Side-chain chemistry at an antibody interface with a Pseudovibrio acetyltransferase

The chemical problem at this site was to cover a patchwork of greasy and polar groups with one set of loops. The target, a GNAT family acetyltransferase from Pseudovibrio, presented helices, strands and loops in which methionine, proline and aromatic side chains lay among hydroxyls, amides and carboxylates. Burying the nonpolar groups is generally rewarded, whereas burying the polar ones without partners carries a cost.

The target sequence was: MDIVEFAPEHMEHLLDIWLKASVQAHDFIPSSFWEGMLPAMQDTYLPAARTWVALDNGQPQGFVSLVEDNLAALFVSPDQQGKGIGRLLMSRAKAQSKRLQLTVYKENVSAYGFYLAQGFSVLNEQSDPHTGHPELLMEWVGD

The starting antibody Fv was: VH: QVQLQESGPGLVKPSETLSLTCTVSGSISFGDAFHWVRQPPGKGLEGLGVILDSWASKYNSALMSRVTISKDNSKSQVSLKMSSLTAADTAVYYCARHDASLKTVVWGQGTTVTVSS VL: DIQMTQSPSSLSASLGDRVTISCSASQGLSKYVNWYQQKPDGTVKLLIYYANKLQSGVPSRFSGSGSGTDYTLTISSLQPEDIATYYCQQYFRLPGTFGGGTKLEIK

Structure prediction before any mutation:
């Protein structure tokens, strides 16, 4: 498993990972919301981020994206979850910054538990203005 | 038919801070990216930065210490602030909206800013 | 930052001519290239997105091609209203960067 910087050839696979993982993790939000976001992910959000990709035999299995100190995305292909890929990607993100912040839907219990295990703590609860679902603002501070 | 209108001062003095506003007709959609671009007299287009969300902005690396872009969705406004102006900052300033769903990039008509004593 | 090198910087051509403008990038762009037209009055509009997709309302005489680091804009039969400056822009990494422009004049 190699962690490499995002390159143009990864885009299609990353979008597939992002969509499938988002739909799986968010059964409280219609899949059409995530599908509607694909153009923005492709054309604006991924181009605005610094992104690292976990490769297995040259095939993307997961990725992590930062915008400044914000952990904007951390996704692992649904069929590759539970294999420690998320921890590898998180280690790369922590190497880039002394402090990371993120938001996670409160109802996404699996992701919330993962971030707690990675040393994040809850700073605040807020409402996502686009979906109305409660979100947790979480922070990790490095040594 | 989305319209963008830049507004701000036409003349500013060196060392001051430029403040420009881009007013967007209609509401700002989730996922839209807003760009500020300038063009010095007789020169080409130069991107200054982009904002997607309040936490998601990126700037031209040569200008990032002087440029801030912000967005106010309730007013349908995107703003540019640029500090420590010099004569080299004299340009036409444009805002542009990238609507990824519609695959459009719509530009404002531009506003001229002259930096002079 | 991704550098975009555009050529030629200026071009004179006759009505009806085929015109080709080139852009070269410092790294592969996966077709994340826009082409813009800036009229003499300063108005800017999108002609081509994603390297080769024609924007709605743009005449079919405009076309784009290319992949990797090399991209072109073609006007198949030059018309009087095509007097403008043309810019390529990469948007694979934001903020997008522009080529230096090609000023097109009609003889």
């Amino acid at each position: 498993m190699d962690i490499v910087e995002f390159a143009p050839e990864h885009m299609e696979h990353l979008l597939d990972i992002w969509l499938k993982a988002s739909v799986q993790a968010h059964d409280f939000i219609p899949s059409s919301f995530w599908e509607g976001m694909l153009p923005a992910m492709q054309d604006t959000y991924l181009p605005a981020a610094r992104t690292w990709v976990a490769l297995d035999n040259g095939q993307p299995q997961g990725f992590v994206s930062l915008v400044e100190d914000n952990l904007a995305a951390l996704f692992v292909s649904p069929d590759q979850q539970g294999k420690g890929i998320g921890r590898l990607l998180m280690s790369r993100a922590k190497a880039q910054s002394k402090r990371l912040q993120l938001t996670v839907y409160k109802e996404n219990v699996s992701a919330y538990g993962f971030y707690l295990a990675q040393g994040f703590s809850v700073l605040n609860e807020q409402s996502d203005p686009h979906t109305g679902h409660p979100e947790l603002l979480m922070e990790w501070v490095g040594d | 038919q989305v319209q963008l209108q830049e507004s701000g001062p036409g003349l500013v003095k060196p060392s001051e801070t430029l403040s420009l506003t881009c007013t967007v007709s209609g509401s700002i959609s989730f996922g839209d990216a807003f760009h500020w671009v300038r063009q010095p007299p007789g020169k080409g287009l130069e991107g200054l930065g982009v904002i997607l969300d309040s936490w998601a902005s990126k700037y031209n690396s040569a200008l990032m210490s002087r440029v801030t872009i912000s967005k106010d969705n309730s007013k349908s406004q995107v703003s540019l602030k640029m500090s420590s102006l010099t004569a080299a900052d004299t340009a036409v300033y444009y805002c542009a909206r990238h609507d990824a769903s519609l695959k459009t990039v719509v530009w404002g008509q531009g506003t001229t800013v002259t930096v002079s004593s | 930052d991704i550098q975009m090198t555009q050529s030629p910087s200026s071009l004179s051509a006759s009505l009806g001519d085929r015109v080709t403008i080139s852009c070269s990038a410092s790294q592969g762009l996966s077709k994340y290239v826009n082409w813009y037209q800036q009229k003499p009055d300063g108005t800017v509009k999108l002609l081509i997105y994603y390297a080769n997709k024609l924007q709605s309302g743009v005449p079919s005489r405009f076309s784009g091609s290319g992949s990797g680091t090399d991209y072109t804009l073609t006007i198949s039969s030059l018309q009087p209203e095509d007097i403008a400056t043309y810019y390529c822009q990469q948007y694979f990494r934001l903020p997008g960067t522009f080529g230096g422009g090609t000023k097109l004049e009609i003889k």

All structures and effects described here came from computational prediction of the interface, and none was measured. Numbering runs sequentially along each chain. Antibody residues are marked VH or VL, and unmarked residues belong to the target. Each variant was compared with the parent, the best design up to that point.

The first swap, VH p.Gly31Asp, altered a CDR-H1 glycine that only grazed Ala40, Thr44 and Tyr45. It was computed to be favorable, and the variant became the parent. The aspartate lay lightly against Gly36 and Ala40. Elsewhere, VL Phe92 gained packing on Ala7 and Met11, while VL Tyr32 lost its hydrogen bond to the Gln42 backbone. As the aspartate formed no salt bridge, the benefit may have come indirectly from a less flexible loop.

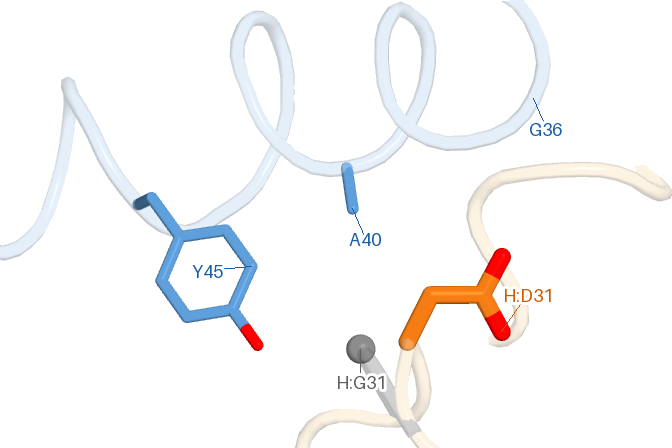
VH p.Gly31Asp near Gly36, Ala40 and Tyr45, with the old side chain in gray, the new one in orange and target residues in blue. Here and below, any dashes link polar atoms that lie close in one sampled model; the text follows the consensus of the predictions, so the two can differ.

In CDR-L3, VL p.Arg93Lys replaced an arginine in faint contact with Phe6 and Pro47. The computed effect was strongly unfavorable. Lysine kept the charge but brushed only Pro47, and VL Tyr32 gained a hydrogen bond to Gln42. Such small changes did not explain so large a penalty.

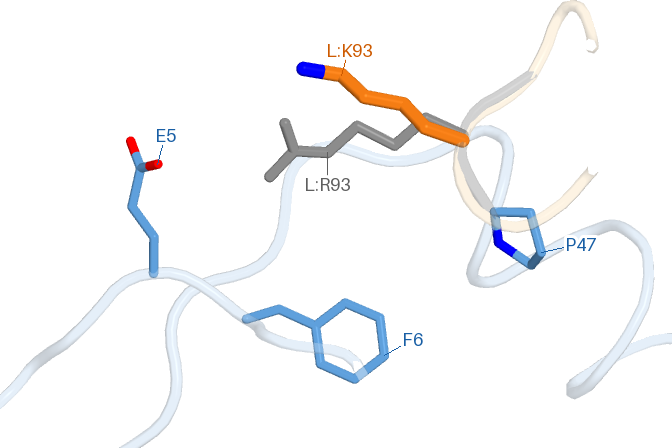
VL p.Arg93Lys with Glu5, Phe6 and Pro47 of the target.

VH p.Ala100Asp changed a CDR-H3 alanine that packed against Pro39 and Ala40. This was computed to be highly unfavorable, and the complex could no longer be modelled with confidence. Plausibly, a carboxylate could not shed its water against this nonpolar stretch of helix, particularly with the like charge of Asp43 nearby.

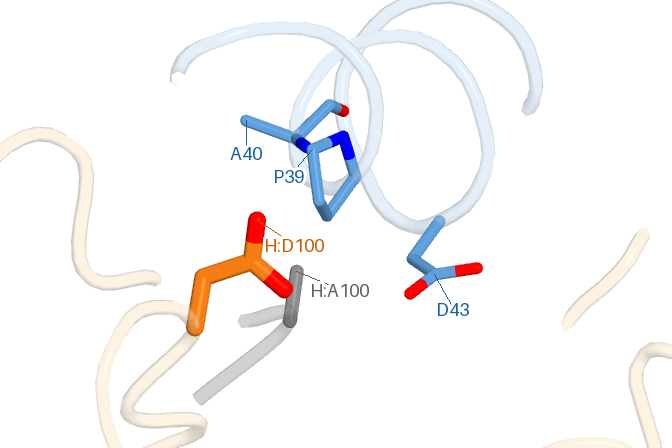
VH p.Ala100Asp with Pro39, Ala40 and Asp43 of the target.

The swap VH p.Ser57Ala removed a hydroxyl from a CDR-H2 residue just within reach of Val67 and Glu68. The result was computed to be unfavorable. Alanine made the same marginal contacts, and VL Tyr32 gained a hydrogen bond to Gln42. The hydroxyl may have served the loop's shape or solvation, since no lost contact accounted for the decline.

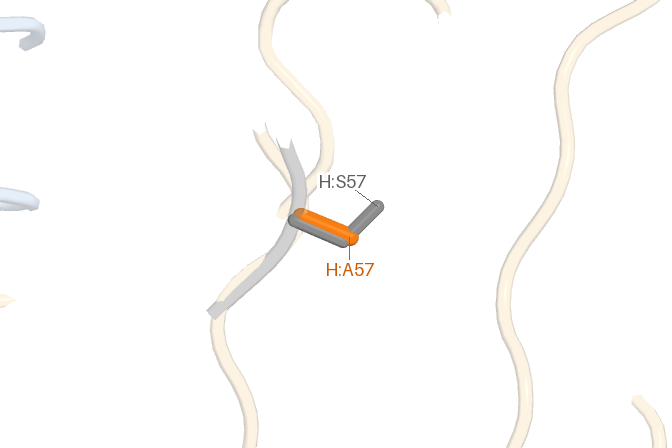
VH p.Ser57Ala, with no target residue close enough to be drawn.

VH p.Trp55Val concerned a CDR-H2 tryptophan that had packed on Tyr45, Val67, Asn70 and Ala72 in the starting model but only skimmed Asn70 in the parent. The change was computed to be markedly unfavorable. Valine also skimmed Asn70, and new hydrogen bonds from VL Tyr32 to Gln42 did not compensate. The parent's contacts did not explain the loss, although the starting model suggested a broad surface that an indole could cover and a short, branched side chain could not.

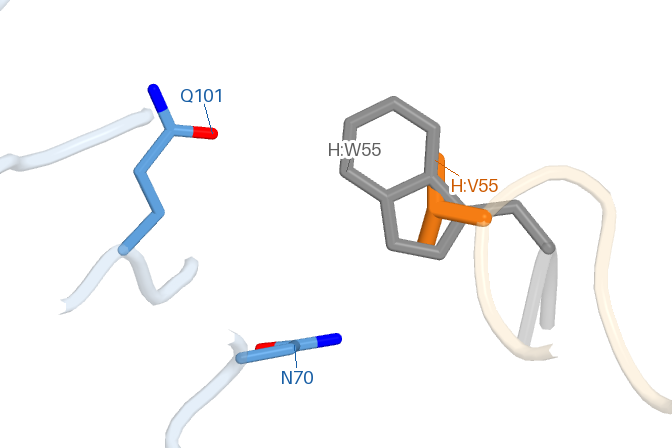
VH p.Trp55Val with Asn70 and Gln101 of the target.

At the neighboring position, VH p.Ala56Pro replaced an alanine resting on Val67. Computed to be favorable, this variant became the new parent. Proline packed on both Val67 and Asn70, VH Asp53 and VH Ser54 gained backbone hydrogen bonds to Tyr45, and the framework residue VH Met64 reached Glu68. Because its ring restricts the backbone, proline probably held CDR-H2 in a shape that suited the target.

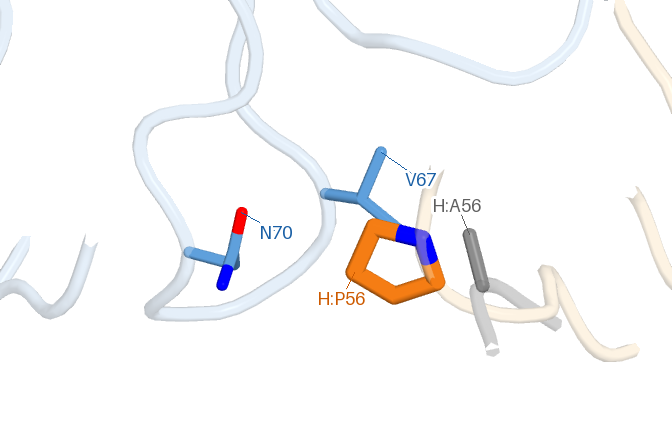
VH p.Ala56Pro with Val67 and Asn70 of the target.

The next variant combined VL p.Leu29Val + p.Ser30Gly + p.Arg93Lys. VL Ser30 had packed on Pro8, which VL Leu29 merely brushed, and VL Arg93 lay at the edge of Pro47. Together the swaps were computed to be favorable, and all three were carried forward. The valine and glycine made only light contact with Pro8, as did the lysine with Pro47. A slimmer CDR-L1 may have sat more easily beside Pro8, but no single swap could be credited. The lysine had been costly alone in an earlier parent, so its effect apparently depended on context.

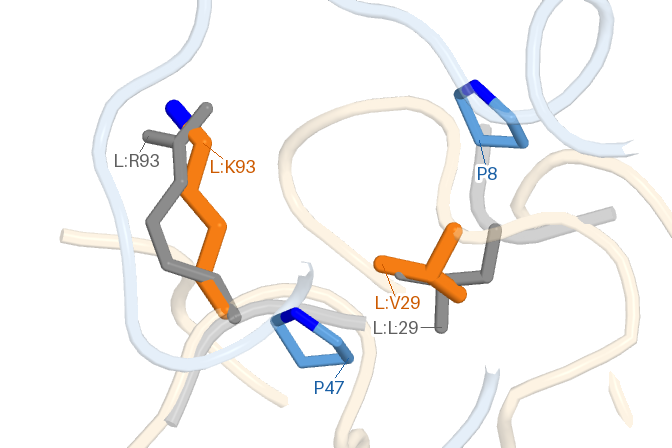
VL p.Leu29Val + p.Arg93Lys with Pro8 and Pro47 of the target.

Both chains changed in VH p.Lys58Pro + VL p.Phe92Trp + VL p.Leu94Ile. The lysine had packed on Ala48 and the phenylalanine on Phe6, Ala7 and Pro8, while the leucine covered Thr44, Pro47 and Ala48 and shared a backbone hydrogen bond with Pro47. The combination was computed to be strongly unfavorable. Tryptophan added Met11, but proline made no stable contact and isoleucine retained only Ala48. VH Tyr59 and VH Ala100 gained packing, whereas VH Ala33 lost Thr44, VH Trp55 lost Ala49 and VH Asp53 lost its hydrogen bond to His130. A weakened hold on Thr44 and Pro47 was a possible cause, though blame could not be divided among the swaps.

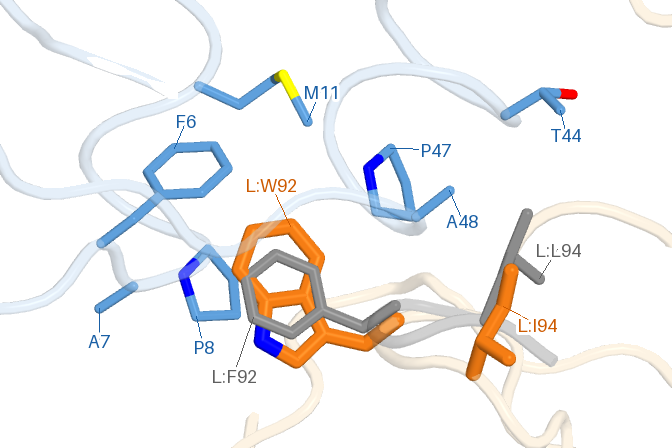
VL p.Phe92Trp + p.Leu94Ile with Phe6, Ala7, Pro8, Met11, Thr44, Pro47 and Ala48 of the target.

VH p.Ser101Asn enlarged a CDR-H3 serine that lay loosely beside Gly36 and Pro39. Its computed effect was neutral, and the parent was kept. Asparagine packed on Pro39, but an amide against a proline ring presumably offered little net gain.

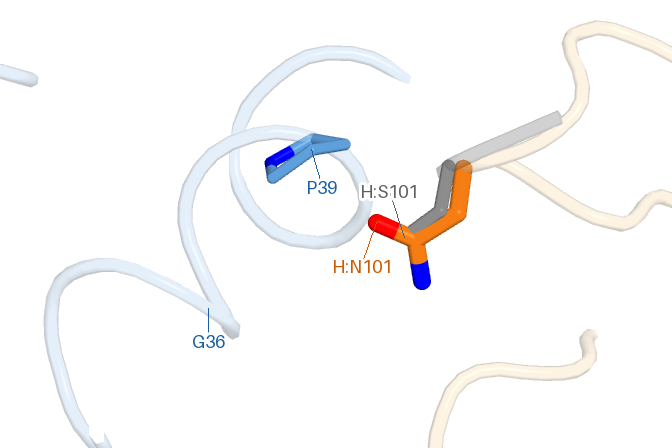
VH p.Ser101Asn with Gly36 and Pro39 of the target.

VL p.Leu94Asn altered only the leucine that spanned Thr44, Pro47 and Ala48. It was computed to be unfavorable. Asparagine preserved the backbone hydrogen bond and the packing on Pro47 and Ala48, but lost Thr44. The VH contacts shifted just as they had in the variant containing VL p.Leu94Ile. Since neither replacement packed on Thr44, leucine's shape, as well as its hydrophobicity, probably suited this spot.

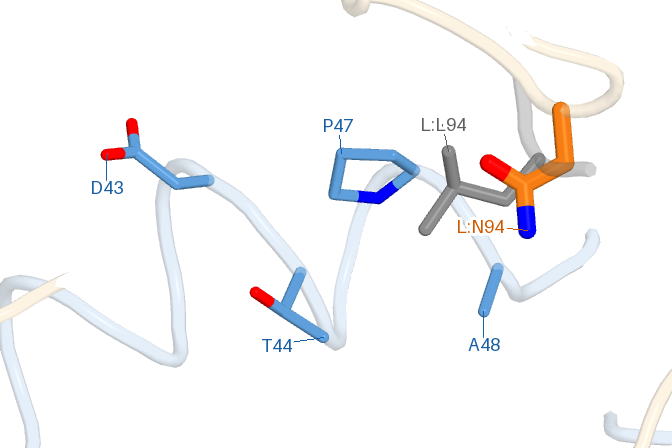
VL p.Leu94Asn with Asp43, Thr44, Pro47 and Ala48 of the target.

VH p.His98Leu exchanged a CDR-H3 histidine packed against Asp43 and Thr44. The variant was computed to be about equal to the parent and was not retained. Leucine held only Thr44, and the backbone hydrogen bonds from VH Asp53 and VH Ser54 to Tyr45 disappeared. New packing by VH Asp31 on Ala40, and by VH Trp55 on Ala48 and Val67, may have offset these losses.

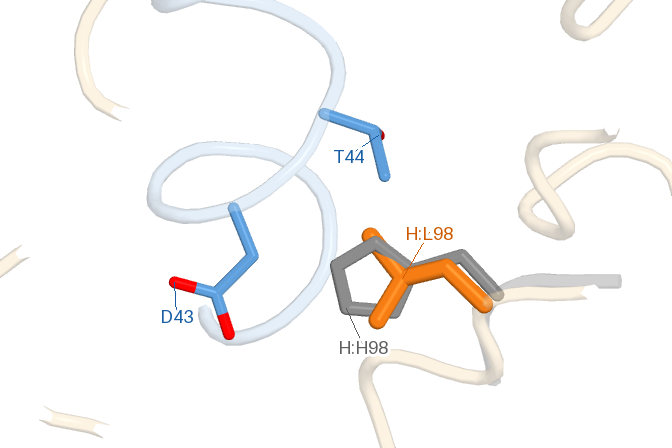
VH p.His98Leu with Asp43 and Thr44 of the target.

With VL p.Tyr91Ile, the residue replaced was a CDR-L3 tyrosine at the fringe of Asp43 and Pro47. No appreciable change was computed. Isoleucine was equally peripheral, suggesting that the ring had contributed little directly. Among the surrounding adjustments, VL Tyr49 gained a hydrogen bond to Asp43 and VH Asp53 lost its backbone bond to Tyr45.

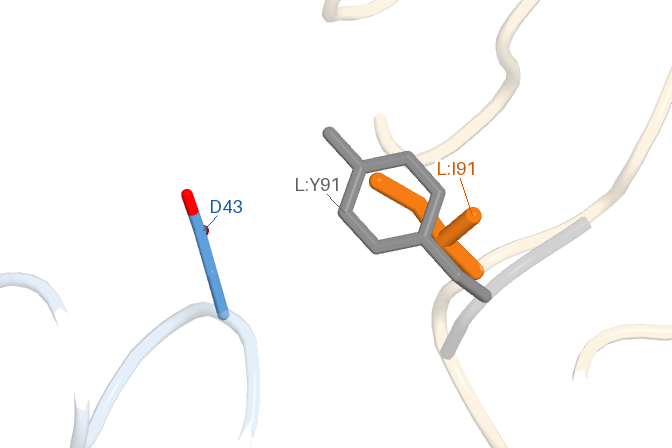
VL p.Tyr91Ile with Asp43 of the target.

VH p.Ser101Pro returned to the serine bordering Gly36 and Pro39. This swap was computed to be neutral. Proline packed on Pro39, while VH Asp53 lost its backbone hydrogen bond to Tyr45. With serine, asparagine and proline performing alike, the position appeared to be a permissive one at the rim of the interface.

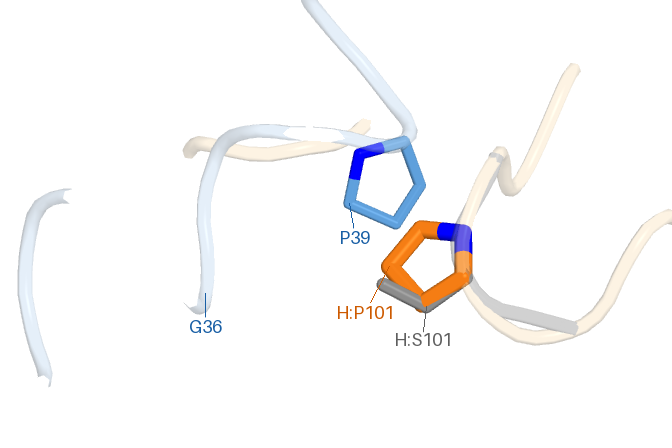
VH p.Ser101Pro with Gly36 and Pro39 of the target.

In CDR-L1, VL p.Gly30Leu added a side chain where glycine had scarcely reached Pro8. The outcome was computed to be severely unfavorable. Leucine did pack on Pro8, and VL Tyr32 gained a hydrogen bond to the Gln42 backbone, but VL Tyr32 lost Met11 and VL Phe92 lost Ala7. The added bulk may have wedged these aromatic residues away from the target, or the loop may have needed the backbone freedom of a small residue.

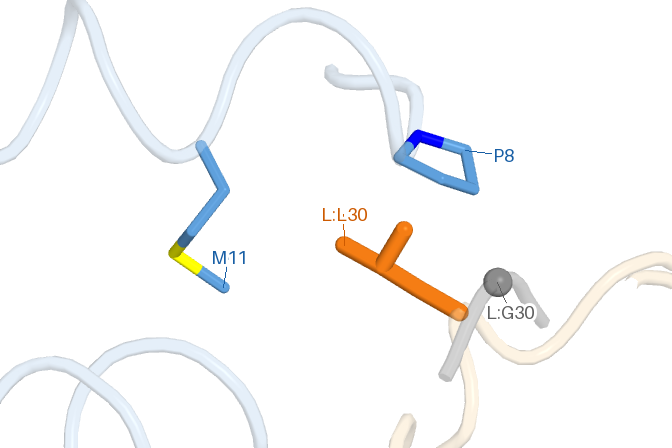
VL p.Gly30Leu with Pro8 and Met11 of the target.

VH p.Lys58Tyr put an aromatic ring in place of the CDR-H2 lysine lying on Ala48. The swap was computed to be unfavorable. Tyrosine covered both Ala48 and Val67, yet VH Trp55 lost Met41 while gaining Val67, and both backbone hydrogen bonds to Tyr45 were broken. The ring seemed to buy local contact at the expense of the loop's overall fit.

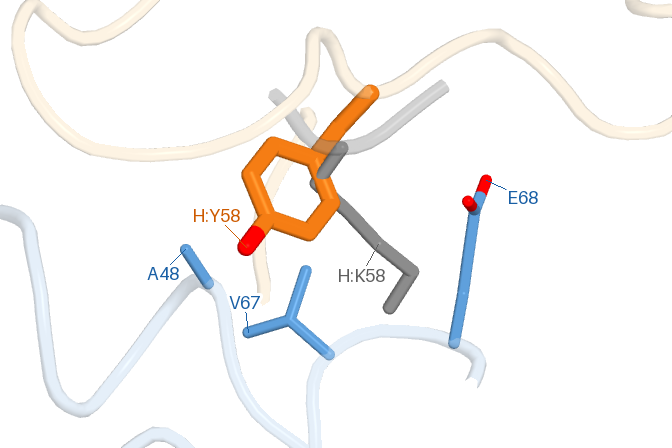
VH p.Lys58Tyr with Ala48, Val67 and Glu68 of the target.

VL p.Tyr32Leu replaced the CDR-L1 tyrosine that packed on Met11 and Gln42. The computed effect was essentially neutral. Leucine only brushed those residues, along with Asp43 and Pro47. In CDR-H2, the backbone bonds to Tyr45 gave way to packing and a different hydrogen bond from VH Asp53. The tyrosine's contacts thus appeared dispensable, or were balanced by this rearrangement.

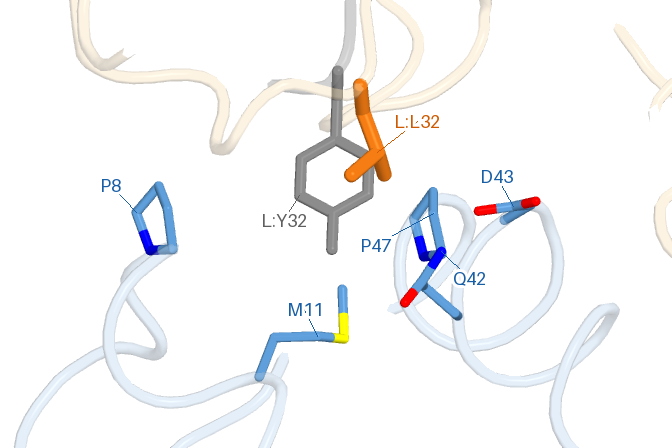
VL p.Tyr32Leu with Pro8, Met11, Gln42, Asp43 and Pro47 of the target.

VL p.Lys31His + p.Tyr32Gly + p.Lys93Arg changed the same tyrosine together with two lysines, which grazed Gln42 and Pro47 respectively. The set was computed to be neither favorable nor unfavorable. Histidine and glycine made no lasting target contact, and the restored arginine brushed Phe6 and Pro47. VH Asp31 gained Ala40, and the contacts with Tyr45 rearranged as in the preceding variant. This again suggested that the tyrosine was not essential, although opposing effects could have cancelled.

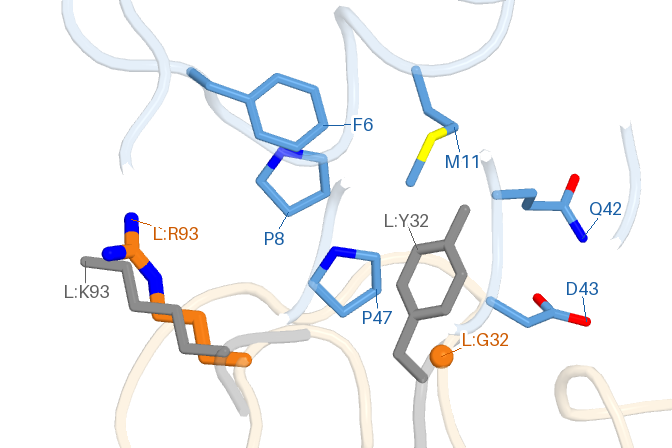
VL p.Tyr32Gly + p.Lys93Arg with Phe6, Pro8, Met11, Gln42, Asp43 and Pro47 of the target.

The best design overall carried VH p.Gly31Asp + p.Ala56Pro and VL p.Leu29Val + p.Ser30Gly + p.Arg93Lys. It was computed to be far more favorable than the starting antibody, with a confidently predicted interface.

Its sequence was: VH: QVQLQESGPGLVKPSETLSLTCTVSGSISFDDAFHWVRQPPGKGLEGLGVILDSWPSKYNSALMSRVTISKDNSKSQVSLKMSSLTAADTAVYYCARHDASLKTVVWGQGTTVTVSS VL: DIQMTQSPSSLSASLGDRVTISCSASQGVGKYVNWYQQKPDGTVKLLIYYANKLQSGVPSRFSGSGSGTDYTLTISSLQPEDIATYYCQQYFKLPGTFGGGTKLEIK

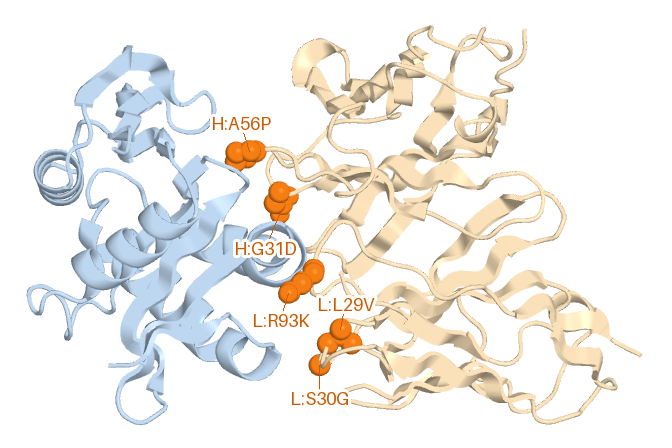
The whole final complex, with the target in pale blue, the antibody in pale orange and side chains that differ from the start as orange spheres.

Taken together, the predictions favored a closely fitted CDR-H2. Tryptophan at VH 55 covered a largely nonpolar surface formed by Met41, Tyr45, Leu46, Ala49, Ser65, Ala72 and Ala73. Proline at VH 56 lay on Val67 and Asn70, with serine preferred at VH 57 and lysine at VH 58. Along the helical surface, the predictions favored a small, uncharged residue at VH 100 against Pro39 and Ala40, and leucine at VL 94 across Thr44, Pro47 and Ala48. At the periphery, they favored aspartate over glycine at VH 31 and a small residue at VL 30. The final model also placed VL Phe92 on Phe6, Ala7 and Pro8, VH Phe30 on Met37 and His130, and VH Lys103 in a salt bridge with Asp43, although none of these was tested alone.

VH 98, VH 101, VL 32 and VL 91 tolerated the replacements tried, while the choice of basic residue at VL 93 seemed to depend on context. The predictions argued against a carboxylate at VH 100, a small side chain at VH 55, a polar one at VL 94, and added bulk at VL 30 or VH 58, where extra local contact came with a loss of fit elsewhere.